Designing an antibody Fv against a DUF2922 domain-containing protein

How does an antibody grip a surface where long, flexible lysines stand among hydrophobic side chains, next to a loop bearing an aspartate and a tyrosine? This site on a DUF2922 domain-containing protein from an uncultured Clostridium species poses that problem: charged and polar groups pay a price for leaving water unless they find new partners. The structures and binding effects described here are predicted by computation, not measured in a laboratory.

Target sequence, possibly one domain of the protein: MFEKVLVMTFTNGTGKKFSLKLKDLVEDLDQVALVEIMDTIIENEIFTVGDYPLIEKVKCELIATETTPFKVA

Starting Fv: VH: QVQLQQSGAELVRPGASVTLSCKASGYGVVIHEIHWVKQTPVHGLEWIGTIDTDDGKTAYNQKFKGKAILTAGKSSSTAYMELRSLTSEDSAVYYCTGDDGSGWYWGQGTLVTVSA VL: DVVMTQTPLSLPVSLGDQASISCRSSQSLVDKYGFNLLHWYLQKPGQSPNLLIYKASKRFSGVPDRFSGSGSGTDFTLKISRVEAEDLGVYFCSQDYQLPATFGGGTKLEIK

Predicted structure:
């Protein structure tokens, strides 16, 4: 079983880090597109967490998980 | 929204160590700042420390330095607290909390009983 | 450390009464955005604390409107307009403006 999760990490106005997870069905986006998405989130204040805007990009990661079942009989 | 699931109750002997776990679950917003709180009838609620589960950075209440050690799992979904050199004064309910900027969400608590 | 002083320690009431709980901090809890980083929790018997009011006056999702918070800076109040049996328990104020985070000593709301 194979899963991909896109994780975008930001800081808010108090300096605390938060991540937005997008699971499954994420198209392969290049770095330019990912940066533009994150910039749009910040610039337009599309998300607030606890009434504080996200203000700075920290990182963007794709976490891929592969489950290989093992037979025991 | 955010759910914190803590490990089960512990019955331990003086001088031992115990490690408690706290697992965050949910989709959407991931909270990285996890706090640990001790509750006893005598002292009420006492903040132990915090960890950023993304990078492992910690801050401790001076009262608990050397007693508590906070770590984070590789997946950033689990935080751990090791309590060292247990004494009867360490018997308490221990909570983990998450801070989404609105206030704290609390786990269900883990009872630690230190008994000879 | 920020000292949180909560009064009263015990608040006996009859169901339907109004209840009022005070919390004072040893320094201002106002952040650079103008929010008061003072929060109220209810711990019902056998449960963990549950958030009621955050940032002094904002009701958490699902909290009945009979709960209200007010105050700013160093002086804060939690009011319950009509106490119901499900409201019984211990109320705590807390601050996370400055580490270590600190808590009031609690107010036990109980039936006369």
């Amino acid at each position: 079983m194979f899963e991909k999760v896109l994780v975008m990490t930001f800081t808010n106005g108090t300096g605390k880090k938060f991540s937005l997870k997008l699971k499954d069905l994420v198209e392969d986006l290049d770095q330019v597109a990912l940066v533009e998405i994150m910039d749009t989130i910040i610039e337009n204040e599309i998300f607030t967490v606890g009434d504080y805007p996200l203000i700075e990009k920290v990182k963007c990661e794709l976490i891929a998980t592969e489950t290989t079942p093992f037979k025991v009989a | 929204q955010v759910q914190l699931q803590q490990s089960g109750a512990e019955l331990v002997r003086p001088g031992a160590s115990v490690t408690l776990s706290c697992k965050a679950s949910g989709y959407g917003v991931v909270i990285h700042e996890i706090h640990w709180v001790k509750q006893t009838p005598v002292h009420g609620l006492e903040w132990i420390g915090t960890i950023d589960t993304d990078d492992g950075k910690t801050a401790y209440n001076q009262k608990f330095k050397g007693k508590a050690i906070l770590t984070a799992g590789k997946s950033s979904s689990t935080a751990y607290m090791e309590l060292r050199s247990l004494t009867s004064e360490d018997s308490a309910v221990y909570y983990c909390t998450g801070d989404d900027g609105s206030g704290w969400y609390w786990g269900q608590g883990t009872l630690v009983t230190v008994s000879a | 450390d920020v000292v949180m002083t909560q009064t009263p320690l015990s608040l006996p009431v009859s169901l339907g009464d109004q209840a009022s709980i005070s919390c004072r901090s040893s320094q201002s809890l106002v952040d650079k955005y103008g929010f008061n980083l003072l929060h109220w929790y209810l711990q019902k018997p056998g449960q963990s604390p549950n958030l009621l009011i955050y940032k002094a006056s904002k009701r958490f999702s699902g909290v009945p409107d009979r709960f209200s918070g007010s105050g700013s800076g160093t002086d804060f109040t939690l009011k319950i307009s009509r106490v119901e049996a499900e409201d019984l328990g211990v109320y705590f104020c807390s601050q996370d403006y400055q580490l270590p985070a600190t808590f009031g000593g609690g107010t036990k709301l109980e039936i006369k």

The prefixes H: and L: mark the binder's heavy and light chains, and unprefixed residues belong to the target. Numbering is sequential along each chain. Each candidate is made from, and compared with, the best design so far, called the reference.

1. Would H:Asp52→Trp with L:Lys55→Leu make the binder better? Prediction: Probably not; it looks worse. In the reference, H:Asp52 forms a salt bridge with Lys17, while L:Lys55 pairs with Asp51, hydrogen-bonds to the Gly50 backbone and rests against Tyr52. Hydrophobic replacements cannot supply those charge pairs, a plausible cause, although the candidate has no reliable modelled pose.

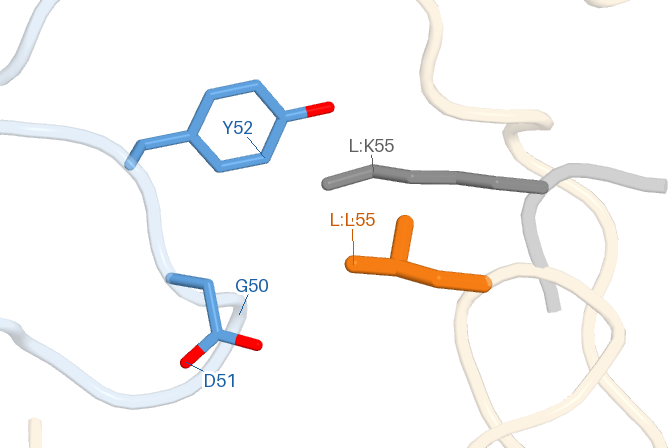
L:Lys55→Leu near Gly50, Asp51 and Tyr52, with the old side chain gray, the new one orange and target residues blue. Here and below, any dashes link polar atoms that lie close in one sampled model; the text follows the consensus of the predictions, so the two can differ.

2. Is the variant with H:Asp55→Pro and L:Lys55→Pro a stronger binder? Prediction: No, it is far weaker. The edits remove the charges that pair with Lys17 and Asp51, respectively. Proline also restricts the backbone and may distort the loops, but the complex is too uncertain to show this.

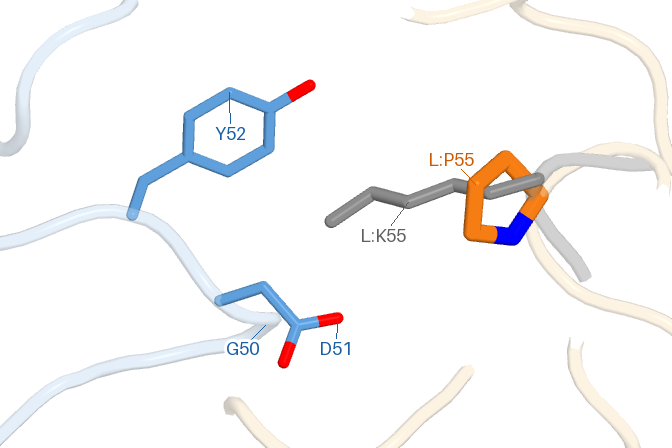
L:Lys55→Pro near Gly50, Asp51 and Tyr52, with the candidate laid onto the reference pose.

3. Suppose H:Gly28→Tyr and H:Val29→Leu are introduced. What happens to binding? Prediction: Binding increases. In CDR-H1, H:Tyr28 keeps the glycine's backbone hydrogen bond with Lys21. H:Val29 lies against Phe18 and Leu20, whereas H:Leu29 meets Phe18 and Val49. The longer side chain may span this hydrophobic patch better, though neither edit is tested alone. Both enter the reference.

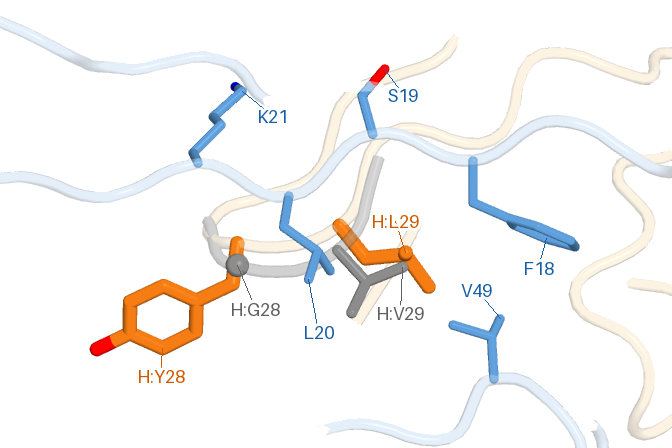
H:Val29→Leu and H:Gly28→Tyr beside Phe18, Leu20, Lys21 and Val49.

4. What is the likely effect of H:Leu29→Ile with H:Asp99→Glu? Prediction: Likely no real change. H:Ile29 only grazes the patch around Phe18 and Val49, and H:Glu99 in CDR-H3 loses the aspartate's salt bridge with Lys16. Elsewhere, L:Lys55 gains packing against Asp51 while H:Asp54 loses it against Lys17. The contacts do not explain why so much loosening is tolerated. The reference stays.

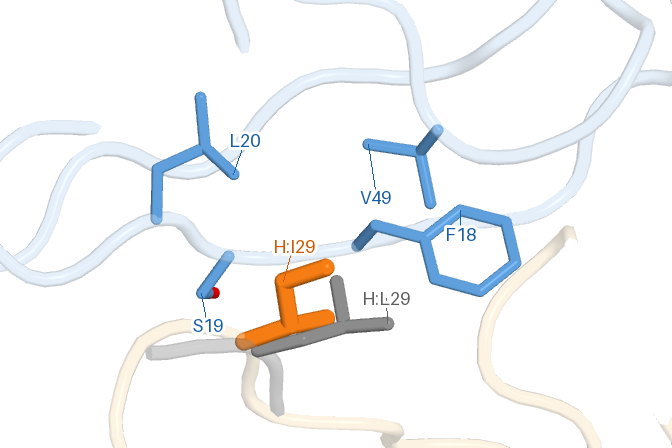
H:Leu29→Ile beside Phe18, Ser19, Leu20 and Val49.

5. Would H:Tyr27→Ile, H:Tyr28→Phe and H:Asp52→Lys improve the binder? Prediction: Probably not; it looks worse. H:Ile27 gives up faint contact with Lys21 and Lys23, and H:Phe28 lacks the backbone bond to Lys21. In CDR-H2, the salt bridge from H:Asp52 to Lys17 disappears, as do those from H:Asp54 to Lys59 and H:Asp55 to Lys17. A positive charge facing target lysines may unsettle this whole acidic loop.

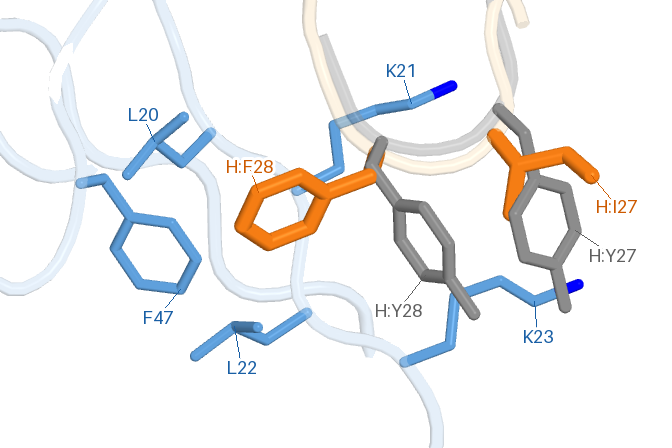
H:Tyr28→Phe and H:Tyr27→Ile near Leu20, Lys21, Lys23 and Phe47.

6. Is the candidate with H:Tyr27→Leu, H:Leu29→Tyr and L:Phe35→Leu a stronger binder? Prediction: No, it binds about as well. H:Tyr29 still covers Phe18 and Val49, suggesting room for a ring. H:Leu27 makes no lasting contact, and L:Leu35 in CDR-L1 loses the packing against Asp51 and Tyr52. Other losses include the L:Lys55 salt bridge, perhaps partly offset by a new hydrogen bond from the H:Asp100 backbone to Asn12. None of the edits is kept.

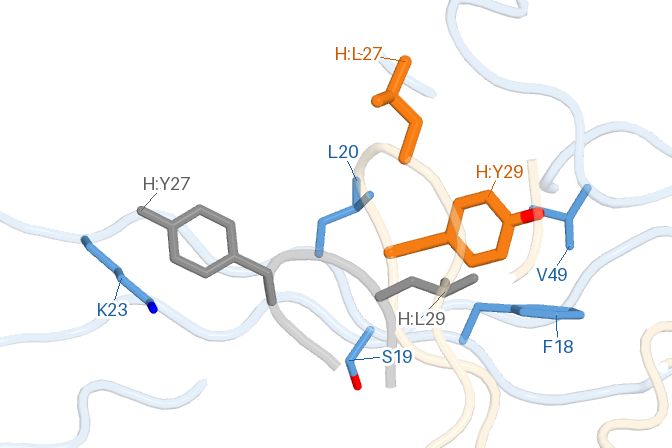
H:Leu29→Tyr and H:Tyr27→Leu near Phe18, Leu20, Lys23 and Val49.

7. What happens to binding if H:Asp54→Glu is introduced? Prediction: Binding increases. Both acids form salt bridges with Lys17 and Lys59 and lie against Lys17, but glutamate also packs along Lys59. Its extra methylene probably gives a better reach to these lysines. H:Asp52 loses its bridge to Lys17, while the H:Tyr27 backbone gains a hydrogen bond to Lys23. The edit is carried forward.

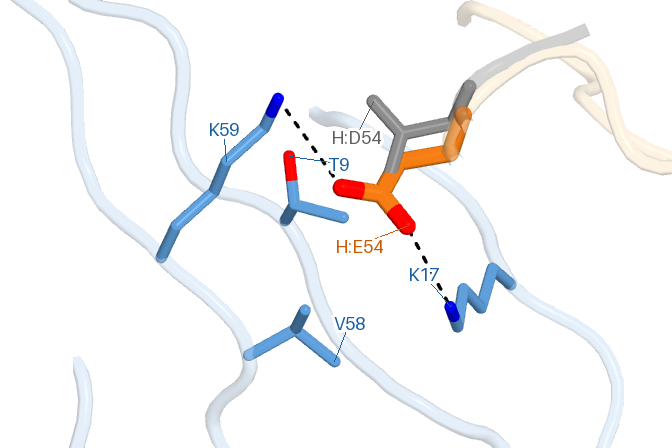
H:Asp54→Glu among Thr9, Lys17, Val58 and Lys59.

8. What is the likely effect of H:Ile31→Leu with L:Asp96→Pro? Prediction: Likely a loss in binding. H:Leu31 touches Phe18 as isoleucine does, and L:Pro96 in CDR-L3 gives up only a glancing contact with Lys16. Elsewhere, however, hydrogen bonds to Lys23, Gly50 and Gly13 vanish. Either edit could be shifting neighbouring loops.

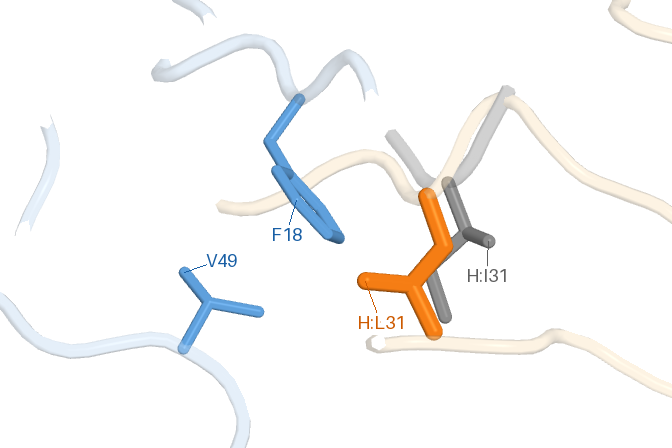
H:Ile31→Leu beside Phe18 and Val49.

9. Would L:Tyr33→Arg with L:Leu37→Asp make the binder better? Prediction: Probably not; it looks unchanged. L:Tyr33 nestles against Gly13, Tyr52 and Pro53, whereas arginine only skims that region, and L:Asp37 loses the leucine's slight contact with Tyr52. Hydrogen bonds to Gly13, Gly50 and Tyr52 also go, but H:Asp100 gains contacts with Asn12, Phe18 and Gly50 that may compensate. The reference stays.

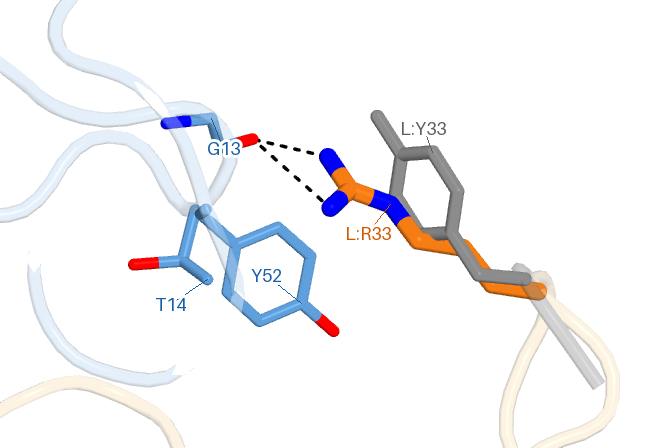
L:Tyr33→Arg near Gly13, Thr14 and Tyr52, with the reference laid onto the candidate's pose.

10. Is the variant with H:Asp99→Thr, L:Phe35→Tyr and L:Lys58→Asn a stronger binder? Prediction: Yes, stronger. H:Thr99 trades a salt bridge with Lys16 for packing against it, and L:Asn58 gives up a bridge with Asp51. L:Tyr35 keeps the ring contacts and adds a hydrogen bond to the Asp51 backbone. H:Gly101 and H:Ser102 now also hydrogen-bond to Asp51, so a closer fit of CDR-H3 may outweigh the lost charge pairs. All three edits enter the reference, their separate contributions unknown.

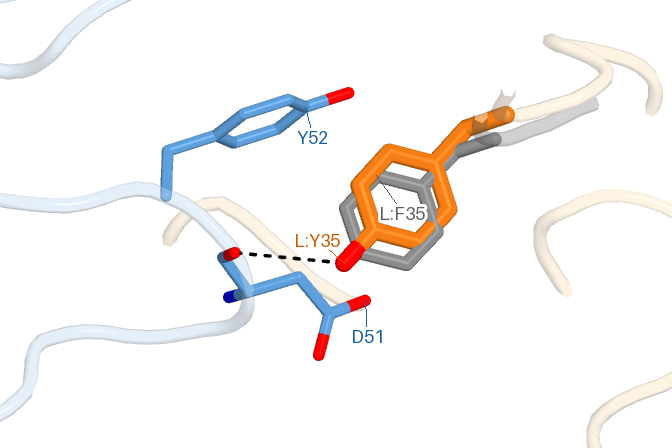
L:Phe35→Tyr beside Asp51 and Tyr52.

11. Suppose H:Ile31→Lys and L:Tyr35→Trp are introduced. What happens to binding? Prediction: Binding decreases sharply. H:Lys31 still touches Phe18, but H:Leu29 leaves Phe18 and Val49 for Leu20. L:Trp35 retains the packing against Asp51 and Tyr52 without the hydrogen bond. A charge beside the hydrophobic patch, the bulkier ring, or both could be responsible.

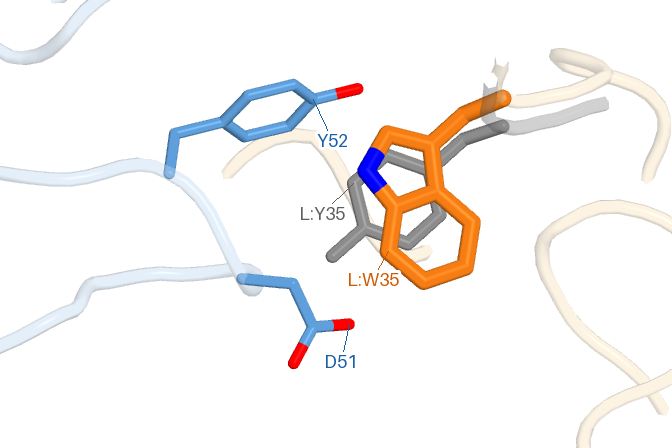
L:Tyr35→Trp beside Asp51 and Tyr52.

12. What is the likely effect of H:Leu29→Ile with H:Gly101→Gln? Prediction: Likely a large loss in binding. In the reference, H:Leu29 covers Phe18 and Val49, and H:Gly101 bonds backbone to backbone with Asp51. The candidate cannot be placed reliably on the target. Since candidate 4 tolerates H:Ile29, suspicion falls on replacing the glycine, whose small size and flexibility may let CDR-H3 approach closely.

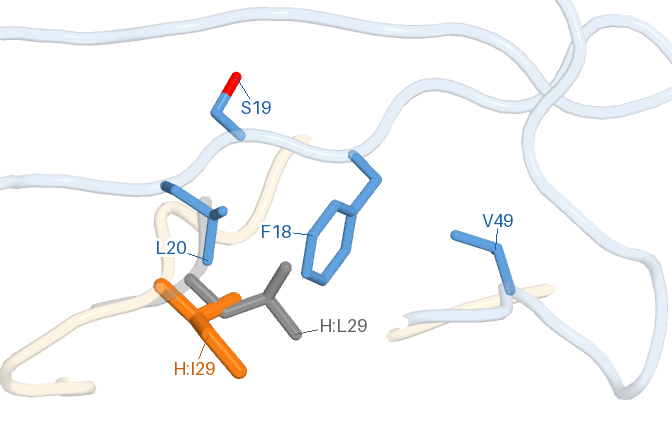
H:Leu29→Ile near Phe18, Ser19, Leu20 and Val49.

13. Would H:Glu54→Asp make the binder better? Prediction: Probably not; it looks far worse. The shorter acid keeps the salt bridges with Lys17 and Lys59 but no longer packs against either, and it sits near the like charge of Glu61. H:His32 also loses packing against Ser19, although H:Asp52 regains its bridge to Lys17. With candidate 7, this suggests that reach matters beyond charge alone.

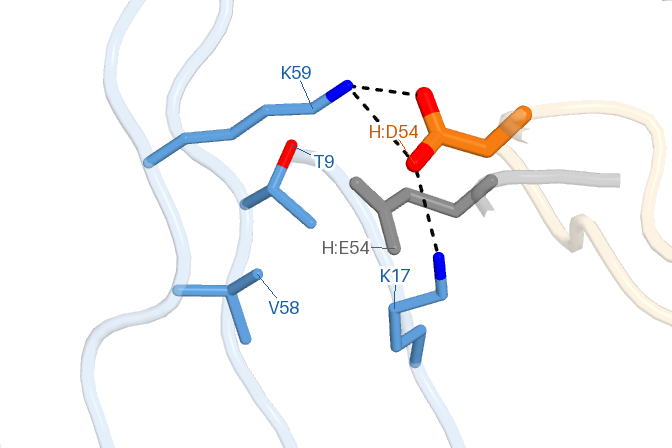
H:Glu54→Asp among Thr9, Lys17, Val58 and Lys59.

14. Is the H:Asp52→Tyr variant a stronger binder? Prediction: No, it is much weaker. H:Asp52 only brushes Lys17 in the reference, and the candidate yields no dependable pose, so direct contacts do not explain the loss. A small acid may maintain the shape or charge of CDR-H2, which also fits the losses involving tryptophan and lysine here.

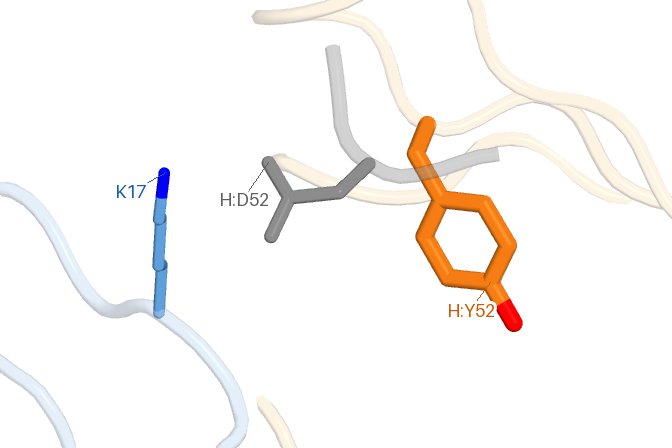
H:Asp52→Tyr beside Lys17.

15. What happens to binding with H:Gly26→Asp and L:Tyr35→Arg? Prediction: Binding decreases greatly. H:Asp26 keeps the glycine's backbone hydrogen bond to Lys21. L:Arg35 still bonds to the Asp51 backbone and touches Tyr52, but stops packing against Asp51. H:Ile31 loses its packing against Phe18, H:Thr99 its packing against Lys16, and H:Gly101 its bond to Asp51, suggesting a wider disturbance that cannot be assigned to either edit.

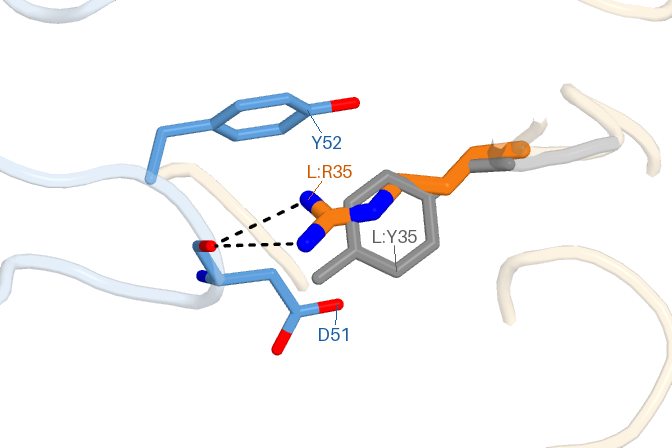
L:Tyr35→Arg beside Asp51 and Tyr52.

16. What is the likely effect of L:Tyr35→Phe with L:Ala101→Leu? Prediction: Likely a gain in binding. L:Phe35 loses the hydrogen bond but keeps its ring against Asp51 and Tyr52, so the hydroxyl appears dispensable. Neither L:Ala101 nor L:Leu101, in CDR-L3, contacts the target consistently. The contacts leave the gain unexplained, though leucine might improve packing within the Fv. Both edits enter the reference.

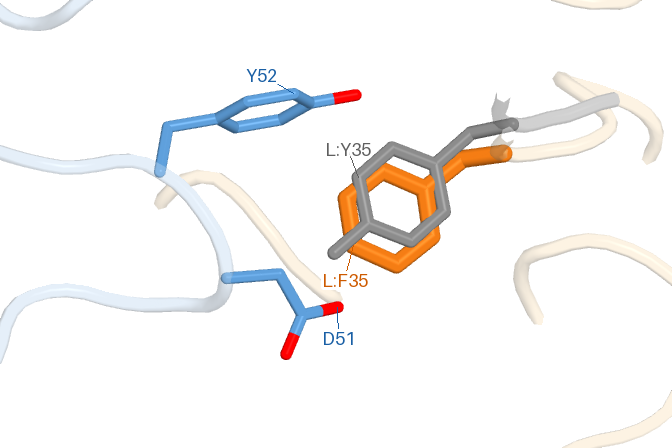
L:Tyr35→Phe beside Asp51 and Tyr52.

17. Would H:Leu29→Phe with H:Glu54→Asp improve the binder? Prediction: Probably not; it looks far worse. H:Phe29 keeps Val49 but exchanges Phe18 for Leu20 and Phe47. H:Asp54 again forms salt bridges without packing, and H:His32 loses its backbone bond with Lys17. H:Glu54→Asp is very costly alone in candidate 13, so the phenylalanine's share is unknown.

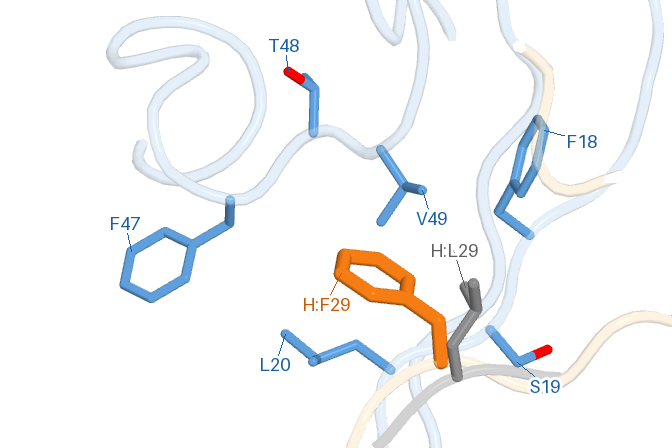
H:Leu29→Phe near Phe18, Leu20, Phe47 and Val49.

The best design overall is candidate 16, predicted to bind far better than the start through a confidently modelled interface. It carries H:Gly28→Tyr, H:Val29→Leu, H:Asp54→Glu, H:Asp99→Thr, L:Lys58→Asn and L:Ala101→Leu.

Final Fv: VH: QVQLQQSGAELVRPGASVTLSCKASGYYLVIHEIHWVKQTPVHGLEWIGTIDTEDGKTAYNQKFKGKAILTAGKSSSTAYMELRSLTSEDSAVYYCTGTDGSGWYWGQGTLVTVSA VL: DVVMTQTPLSLPVSLGDQASISCRSSQSLVDKYGFNLLHWYLQKPGQSPNLLIYKASNRFSGVPDRFSGSGSGTDFTLKISRVEAEDLGVYFCSQDYQLPLTFGGGTKLEIK

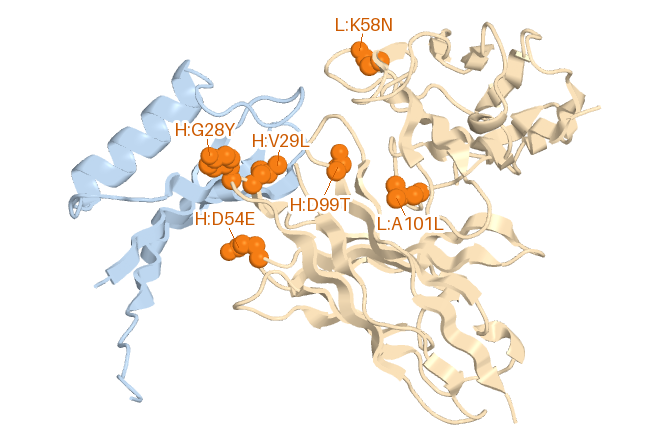
The whole final complex, with the target pale blue, the binder pale orange and side chains that differ from the start as orange spheres.

What does this target want from a binder? The predictions favor a CDR-H1 that runs along the target strand, bonding backbone to backbone with Lys17, Ser19 and Lys21, while hydrophobic H:Leu29 and H:Ile31 cover the patch around Phe18 and Val49. They favor acids facing the lysines: H:Glu33 at Lys16, H:Asp55 at Lys17 and H:Glu54 at Lys17 and Lys59. The best-supported choices, each tested by a single edit, are the longer acid at H:54 and aspartate over tyrosine at H:52.

Around Gly50, Asp51 and Tyr52, the predictions favor close hydrogen bonding from H:Asp100, H:Gly101 and H:Ser102, supported by L:Lys55. Rings at L:33 and L:35 cover this loop in the best design, although some candidates replace them without a predicted loss. The salt bridges from H:Asp99 and L:Lys58 appear expendable.

The predictions argue against shortening H:Glu54 or placing a bulky ring at H:52. On the weaker evidence of combined edits, they also disfavor lysine at H:31 or H:52, tryptophan or arginine at L:35, replacement of H:Gly101 or L:Lys55, and proline at the loop positions tried.